Interviewer: How can a binder cover exposed, greasy side chains when charged residues sit right beside them? That is the problem at this site on the Stage 0 sporulation protein A homolog from Ammonifex.

The target sequence, possibly a single domain, is: MSYVLVIDDEPLVRLVVREALSASGWRVAEAAGGEEAWELISQERPDLVLLDLRCSGGEELLARLRGKVPVVVMTGDEEAAQGLGVEVLLKPFDLDKLRKLVRSKLSGI

The starting nanobody is: QVQLVESGGGLVQAGGSLRLSCAASGFTVSGIVLAWYRQAPGKEREWVAAITSSGGDTKYADSVKGRFTISRDNAKNTVYLQMNSLKPEDTAVYYCYVYWKRGYWGQGTQVTVSA

Predicted complex (target, then binder):
């Protein structure tokens, strides 16, 4: 079963993401920041990470995960996300687009 | 066109109750995530409560747990926030927020709780 980790310091964002993705049968874990996230990742590597860079330790975590685990950055600041070389989901995001994006990343196809 | 209109705010003494309403148009409230936020003077907007798309699961900020209840009425296309045991620190503009394909905000309703 595919495993997605969502990392965001805002509880509503985590709820919306978990609600949208759990209906597809994927396992979803949550973290509020990079330190908590790293602990979870060290215990079991997720198949995909959804990461808000503004959470504590988010930019460091992105650097650590690059090339090892697929990452989608969630942000309300499109300009701050330019040049990152990763896929970006702009907040507030479209739930249908979120599901399609995650399915694409998890399938690898 | 998606629109959210909050109402039910006002002045209330500490310990009192208010029920906020958020009337929605341009979409149906059933089957979506709905939330309330608030913004006190000089502070950032903060999350207060949310209700899941299924309508059975609710979540609350720690500061309001046990005092506030979020609900929806599908027949009236309306979201509610029942606020009991109000405290002066609950004074804020309260905003309805809905996630329908994307996020939408209402214009807000003022709640003032006097000592």
């Amino acid at each position: 079963m595919s495993y997605v980790l969502v990392i965001d310091d805002e509880p509503l964002v985590r709820l919306v993401v978990r609600e949208a993705l759990s209906a597809s049968g994927w396992r979803v874990a949550e973290a509020a920041g990079g330190e908590e996230a790293w602990e979870l990742i060290s215990q079991e590597r997720p198949d995909l990470v959804l990461l808000d860079l503004r959470c504590s330790g988010g930019e460091e975590l992105l650097a650590r995960l690059r090339g090892k685990v697929p990452v989608v950055v969630m942000t309300g600041d499109e300009e701050a996300a330019q040049g990152l070389g990763v896929e970006v989901l702009l907040k507030p995001f479209d739930l249908d687009k979120l599901r399609k994006l995650v399915r694409s990343k998890l399938s690898g196809i | 066109q998606v629109q959210l209109v909050e109402s039910g705010g006002g002045l209330v003494q500490a310990g009192g109750s208010l029920r906020l309403s958020c009337a929605a148009s341009g979409f149906t409230v059933s089957g979506i995530v709905l939330a309330w936020y608030r913004q006190a003077p000089g502070k950032e907007r903060e999350w207060v409560a949310a209700i899941t798309s299924s309508g059975g699961d609710t979540k609350y900020a720690d500061s309001v747990k046990g005092r506030f209840t979020i609900s929806r009425d599908n027949a009236k296309n309306t979201v509610y926030l029942q606020m009991n045991s109000l405290k002066p620190e609950d004074t804020a503009v309260y905003y309805c927020y809905v996630y329908w394909k994307r996020g939408y905000w209402g214009q807000g309703t003022q709640v003032t709780v006097s000592a």

Designer: It has to shield the hydrocarbon from water without stranding the charges, and the starting design has no convincing pose. Every structure and outcome here is a prediction of the interface, with nothing measured in a lab. Numbering runs sequentially along each chain. Swaps are always in the binder, and each step is compared with the reference, the best design so far.

Interviewer: What does T52N/W100A/G103Q do?

Designer: It outperforms the start in silico by a wide margin and becomes the reference. A confident pose appears, with N52 in CDR2 against target L15 and Q103 in CDR3 against target P92. A100 makes no lasting contact. The swaps arrive together, so they share the credit.

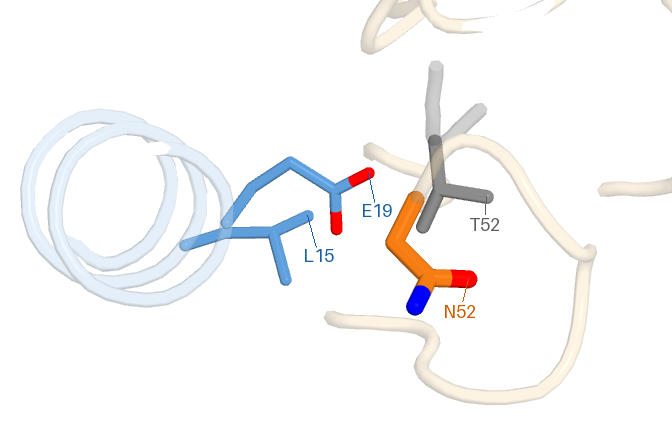
T52N near target L15 and E19, with the old side chain gray, the new one orange and target residues blue. Dashes in these pictures mark polar contacts in a single prediction; a bond that most other predictions lack is treated as absent in the text.

Interviewer: And D57E/K101N?

Designer: That is computed to be favorable, and we keep it. D57 lies against target L15, whereas the longer E57 forms a salt bridge with target R18. K101 only rests on target D94, while N101 adds hydrogen bonds to the target backbone at L95 and D96. Either gain could offset binder K59's lost contacts.

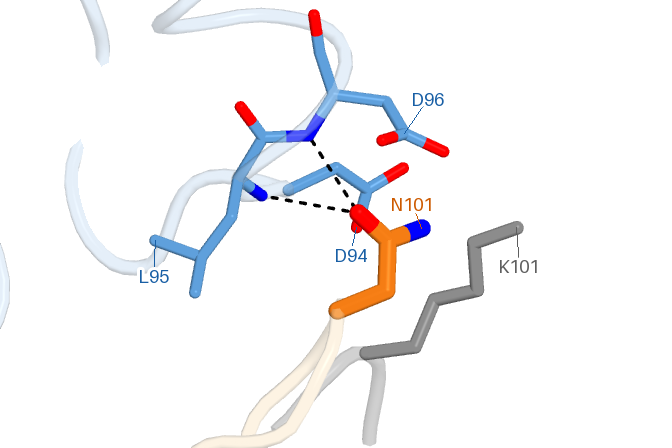
K101N with target D94, L95 and D96.

Interviewer: What about A50V/N52R/Y99M?

Designer: It underperforms badly in silico, with no reliable pose. In the reference, Y99 packs against target V16 and L95 and hydrogen-bonds to the backbone of F93. Methionine lacks that ring and hydroxyl, but the bulkier residues at 50 and 52 could also be responsible.

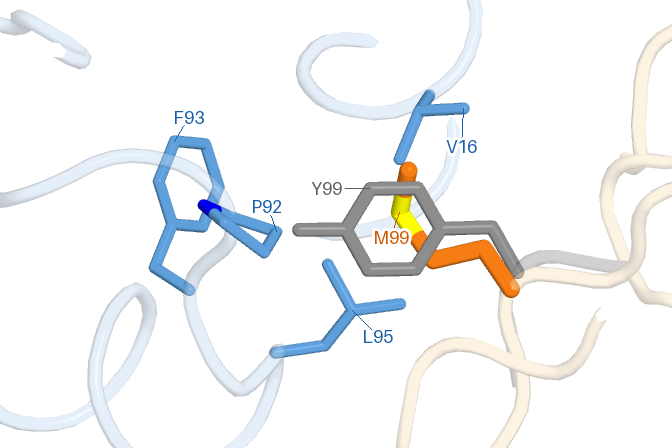
Y99M laid onto the earlier design's pose, with target V16, P92, F93 and L95.

Interviewer: How does N52V fare?

Designer: It outperforms in silico and becomes the reference. Valine keeps asparagine's contact with target L15 and adds E19. Binder S53 loses its hydrogen bonds to that glutamate, but I32 in CDR1 settles onto target E19, A20 and L95. Nonpolar packing seems worth more here than those bonds.

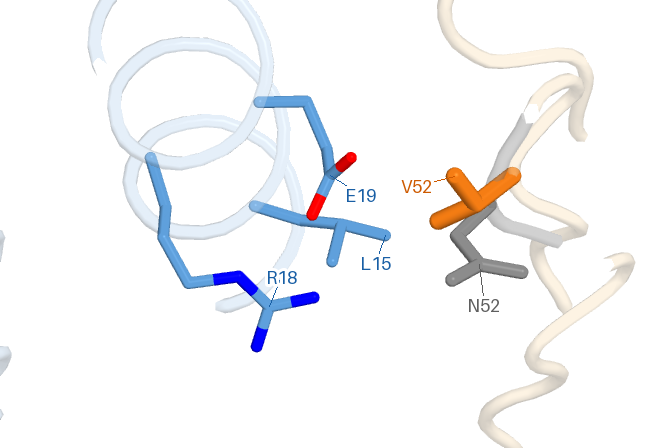
N52V with target L15, R18 and E19.

Interviewer: What happens with K59R/N101V?

Designer: The pair is computed to be strongly unfavorable. R59 gains a salt bridge with target E30, but sits near both R14 and R18 of the target, where lysine is close only to R18. V101 merely grazes target D94, giving up asparagine's backbone hydrogen bonds, and binder I32 loses packing. Repulsion and lost anchoring may both contribute.

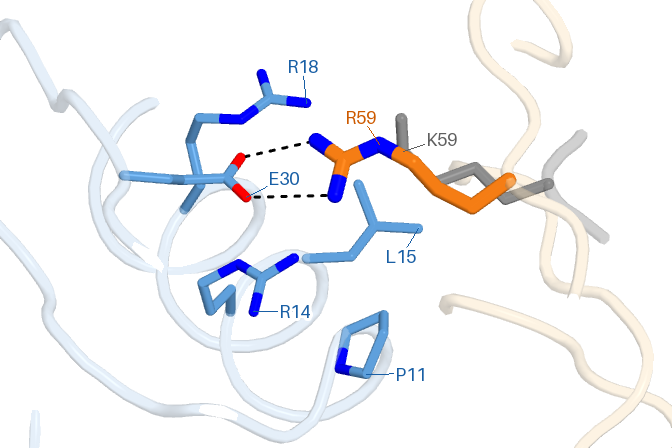
K59R with target P11, R14, L15, R18 and E30.

Interviewer: And V33I/V52N/R102N?

Designer: In silico, it underperforms heavily. I33 extends its packing to target E19, and N52 hydrogen-bonds to that residue. However, I32 again loses contacts, and N102 gives up arginine's salt bridge with target D94. The return to asparagine at 52 probably explains part of the drop.

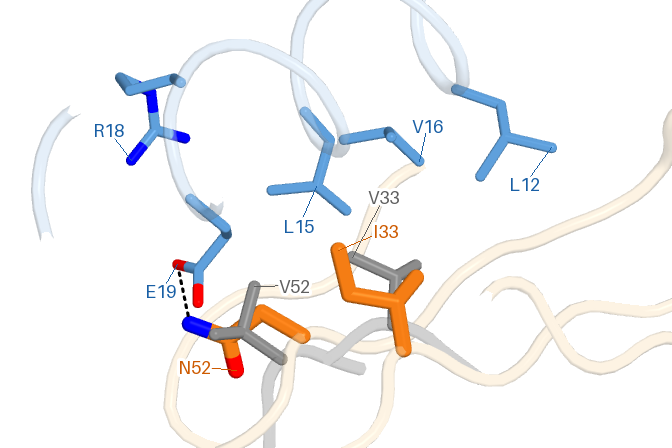
V33I and V52N with target L12, L15, V16, R18 and E19.

Interviewer: What does V52T do alone?

Designer: It is computed to be very unfavorable. Threonine has nearly valine's shape and still touches target L15 and E19. Yet binder S53 resumes hydrogen bonding to E19, while I32 lets go of target E19, A20 and L95. Trading a methyl for a hydroxyl apparently shifts how the neighboring loops sit.

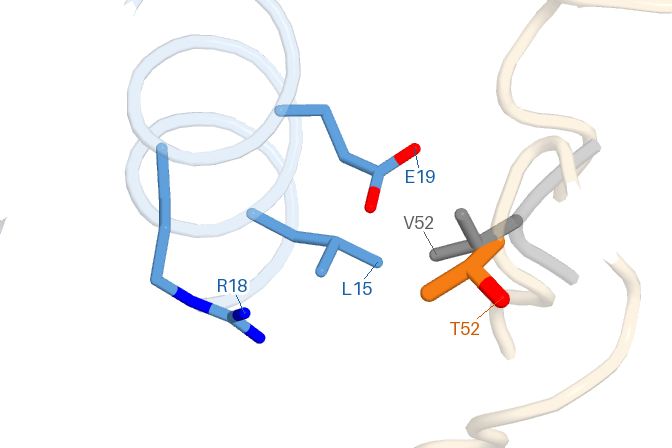
V52T with target L15, R18 and E19.

Interviewer: How about A50V/V52A/Y97I?

Designer: It comes out level in silico, so the reference stays. A52 keeps only target L15, I97 in CDR3 just brushes the target L12 that tyrosine packs against, and I32 loses contacts. In possible compensation, V50 packs against target P11 and L12, and binder framework residues Y37 and E44 gain polar partners.

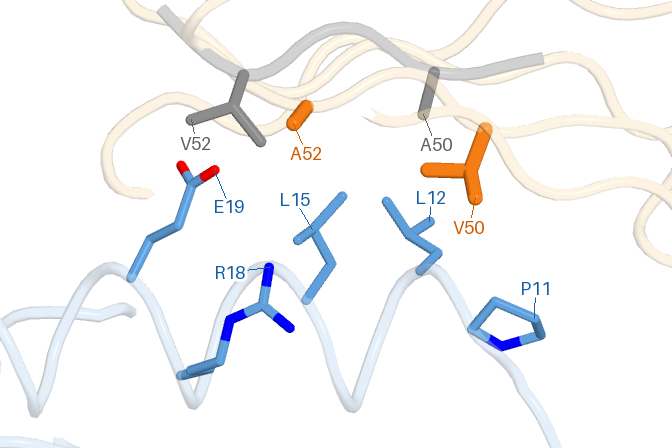
V52A and A50V with target P11, L12, L15, R18 and E19.

Interviewer: And Y97I/N101H/R102N?

Designer: This step underperforms by a long way in silico. I97 loses target L12, and N102 loses target D94. H101 hydrogen-bonds to target D96 but lacks asparagine's backbone bonds, while binder Y99 releases target F93 and L95. CDR3 seems to loosen as a whole.

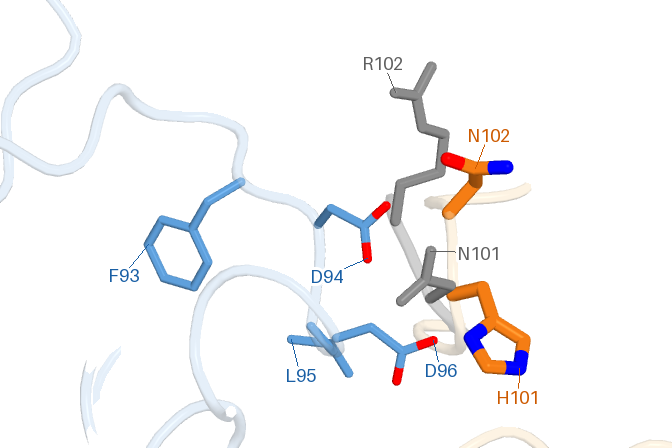
N101H and R102N with target F93, D94, L95 and D96.

Interviewer: What comes of I32V/A35Q/Y97F?

Designer: It is computed to be sharply unfavorable, and no dependable pose remains. In the reference, A35 in CDR1 and Y97 both touch target L12. A larger, polar glutamine might crowd that leucine, though nothing separates its effect from the trimming at 32 and 97.

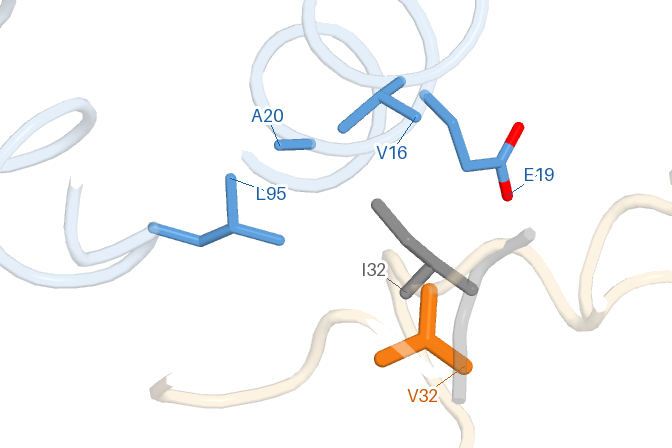
I32V with target V16, E19, A20 and L95.

Interviewer: What about S54R?

Designer: It outperforms in silico and is carried forward. Serine's hydrogen bond to target E19 gives way to an arginine that only skims target E19 and S22. Those contacts hardly explain the gain, although a positive charge near the glutamate may help. Binder K59 also moves clear of target R18.

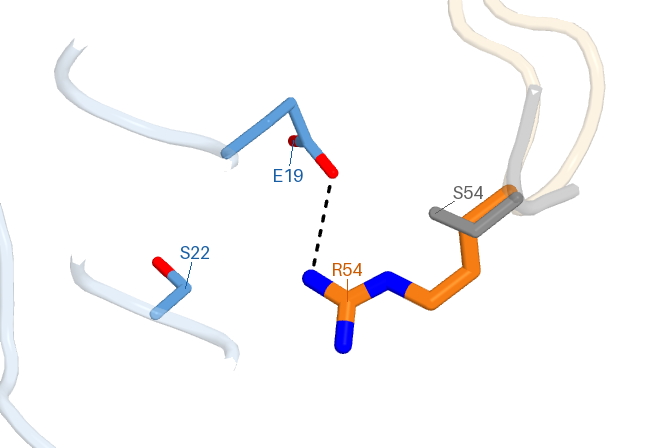
S54R with target E19 and S22.

Interviewer: How does I32H/V52I/R102K do?

Designer: It is computed to be highly unfavorable. I52 retains valine's partners, and K102 forms a salt bridge with target D94. But H32 keeps none of isoleucine's contacts with target V16, E19, A20 and L95. A polar ring on that largely greasy patch is the likeliest culprit, though it is not tested alone.

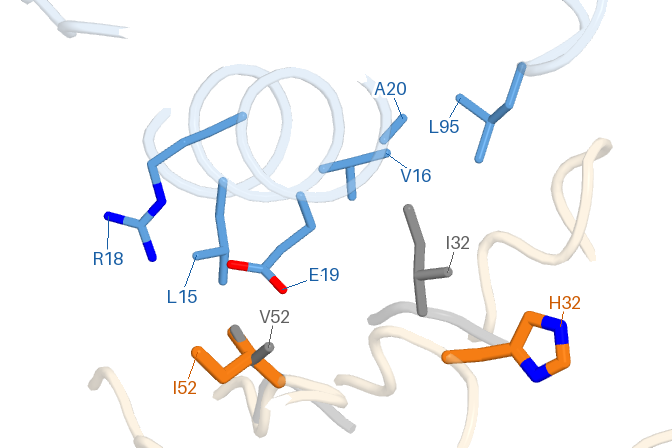
V52I and I32H with target L15, V16, R18, E19, A20 and L95.

Interviewer: And S53P?

Designer: It underperforms severely in silico. Serine has no stable target contact here, and proline only grazes target E19, yet binder I32 loses target E19, A20 and L95. Proline's restricted backbone may reshape CDR2 and disturb the adjacent CDR1.

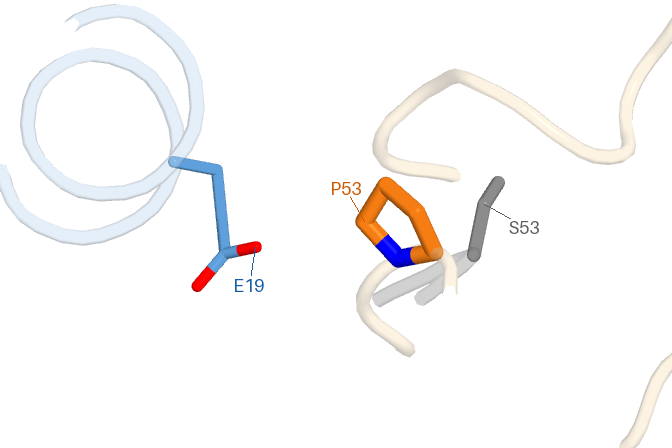
S53P with target E19.

Interviewer: What does G31P/I32V/Y97W give?

Designer: It is computed to be favorable and becomes the reference. W97 covers target L12 and V16, where tyrosine reaches only L12. V32 gives up target V16 and A20 but holds E19 and L95. Neither glycine nor proline at 31 touches the target steadily, though proline might stiffen CDR1. The larger ring may complement the smaller valine, but the credit is shared.

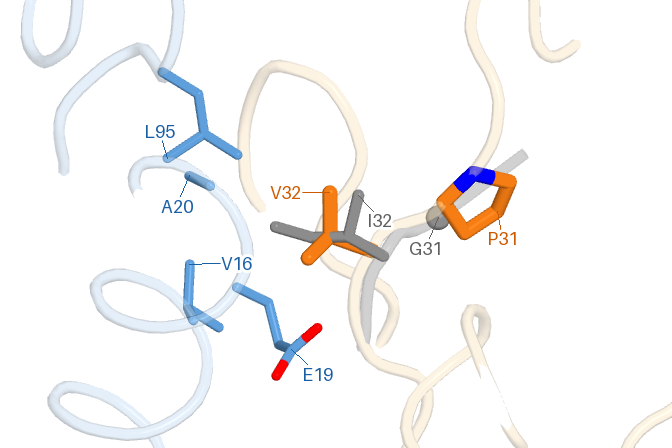
I32V and G31P with target V16, E19, A20 and L95.

Interviewer: How about Y99W?

Designer: It is computed to be about neutral, and we keep tyrosine. Tryptophan adds packing against target V13 and F93 but loses the hydrogen bond to that phenylalanine's backbone, and binder Q103 leaves target P92. The gains and losses appear to cancel.

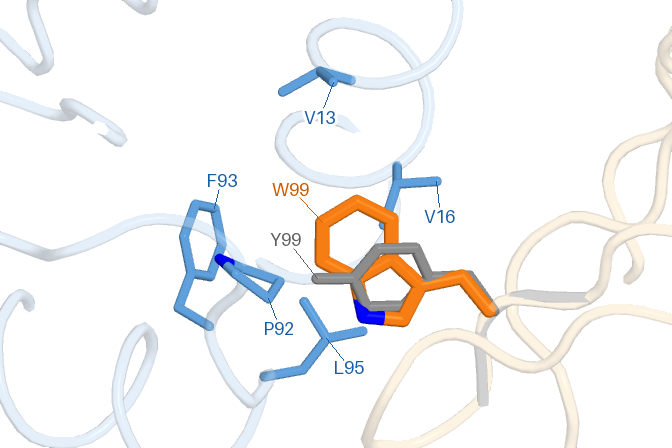
Y99W with target V13, V16, P92, F93 and L95.

Interviewer: And E57N/R102S?

Designer: In silico it makes little difference, so the reference stands. N57 loses the salt bridge with target R18 but also escapes repulsion from target E19. S102 replaces the salt bridge to target D94 with a hydrogen bond. Neither bridge looks essential.

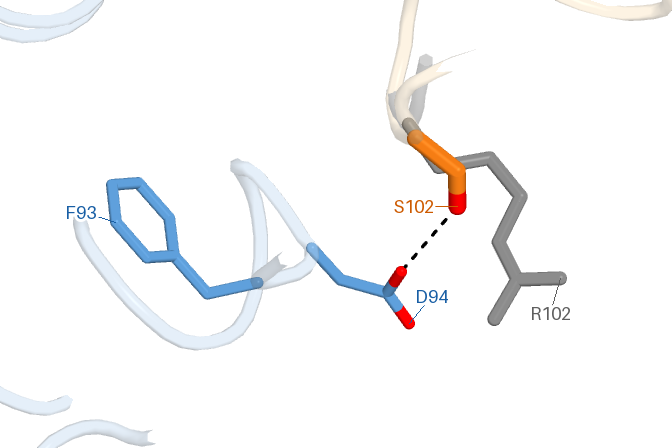
R102S with target F93 and D94.

Interviewer: Which design is best overall?

Designer: The one reached with G31P/I32V/Y97W. It far outperforms the start in silico, and in its confident predicted interface, binder R54 forms a salt bridge with target E19.

Its sequence is: QVQLVESGGGLVQAGGSLRLSCAASGFTVSPVVLAWYRQAPGKEREWVAAIVSRGGETKYADSVKGRFTISRDNAKNTVYLQMNSLKPEDTAVYYCWVYANRQYWGQGTQVTVSA

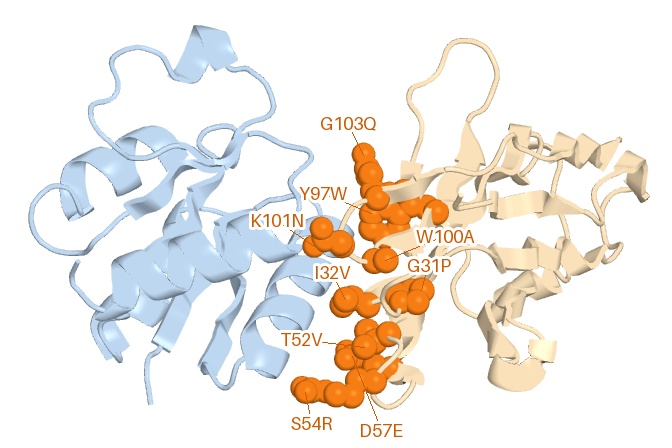
The final complex, with the target pale blue, the binder pale orange and side chains that differ from the start as orange spheres.

Interviewer: So what does this target want from a binder?

Designer: The predictions favor nonpolar cover for target L12, L15, V16 and L95. On the binder, that means compact aliphatic residues at 32, 33 and 52 and aromatic rings at 97 and 99, supported by framework Y37 and W47. They favor asparagine at 101 for hydrogen bonds to the target backbone at L95 and D96, and arginine at 54 near target E19. The charges at binder positions 57 and 102 look more negotiable.

They disfavor threonine or asparagine in place of V52, and proline at 53. Histidine at 32, glutamine at 35, arginine at 59 and replacements for N101 are suspect too, though seen only in combination. Above all, they warn against gaining polar contacts at the expense of binder residue 32's packing.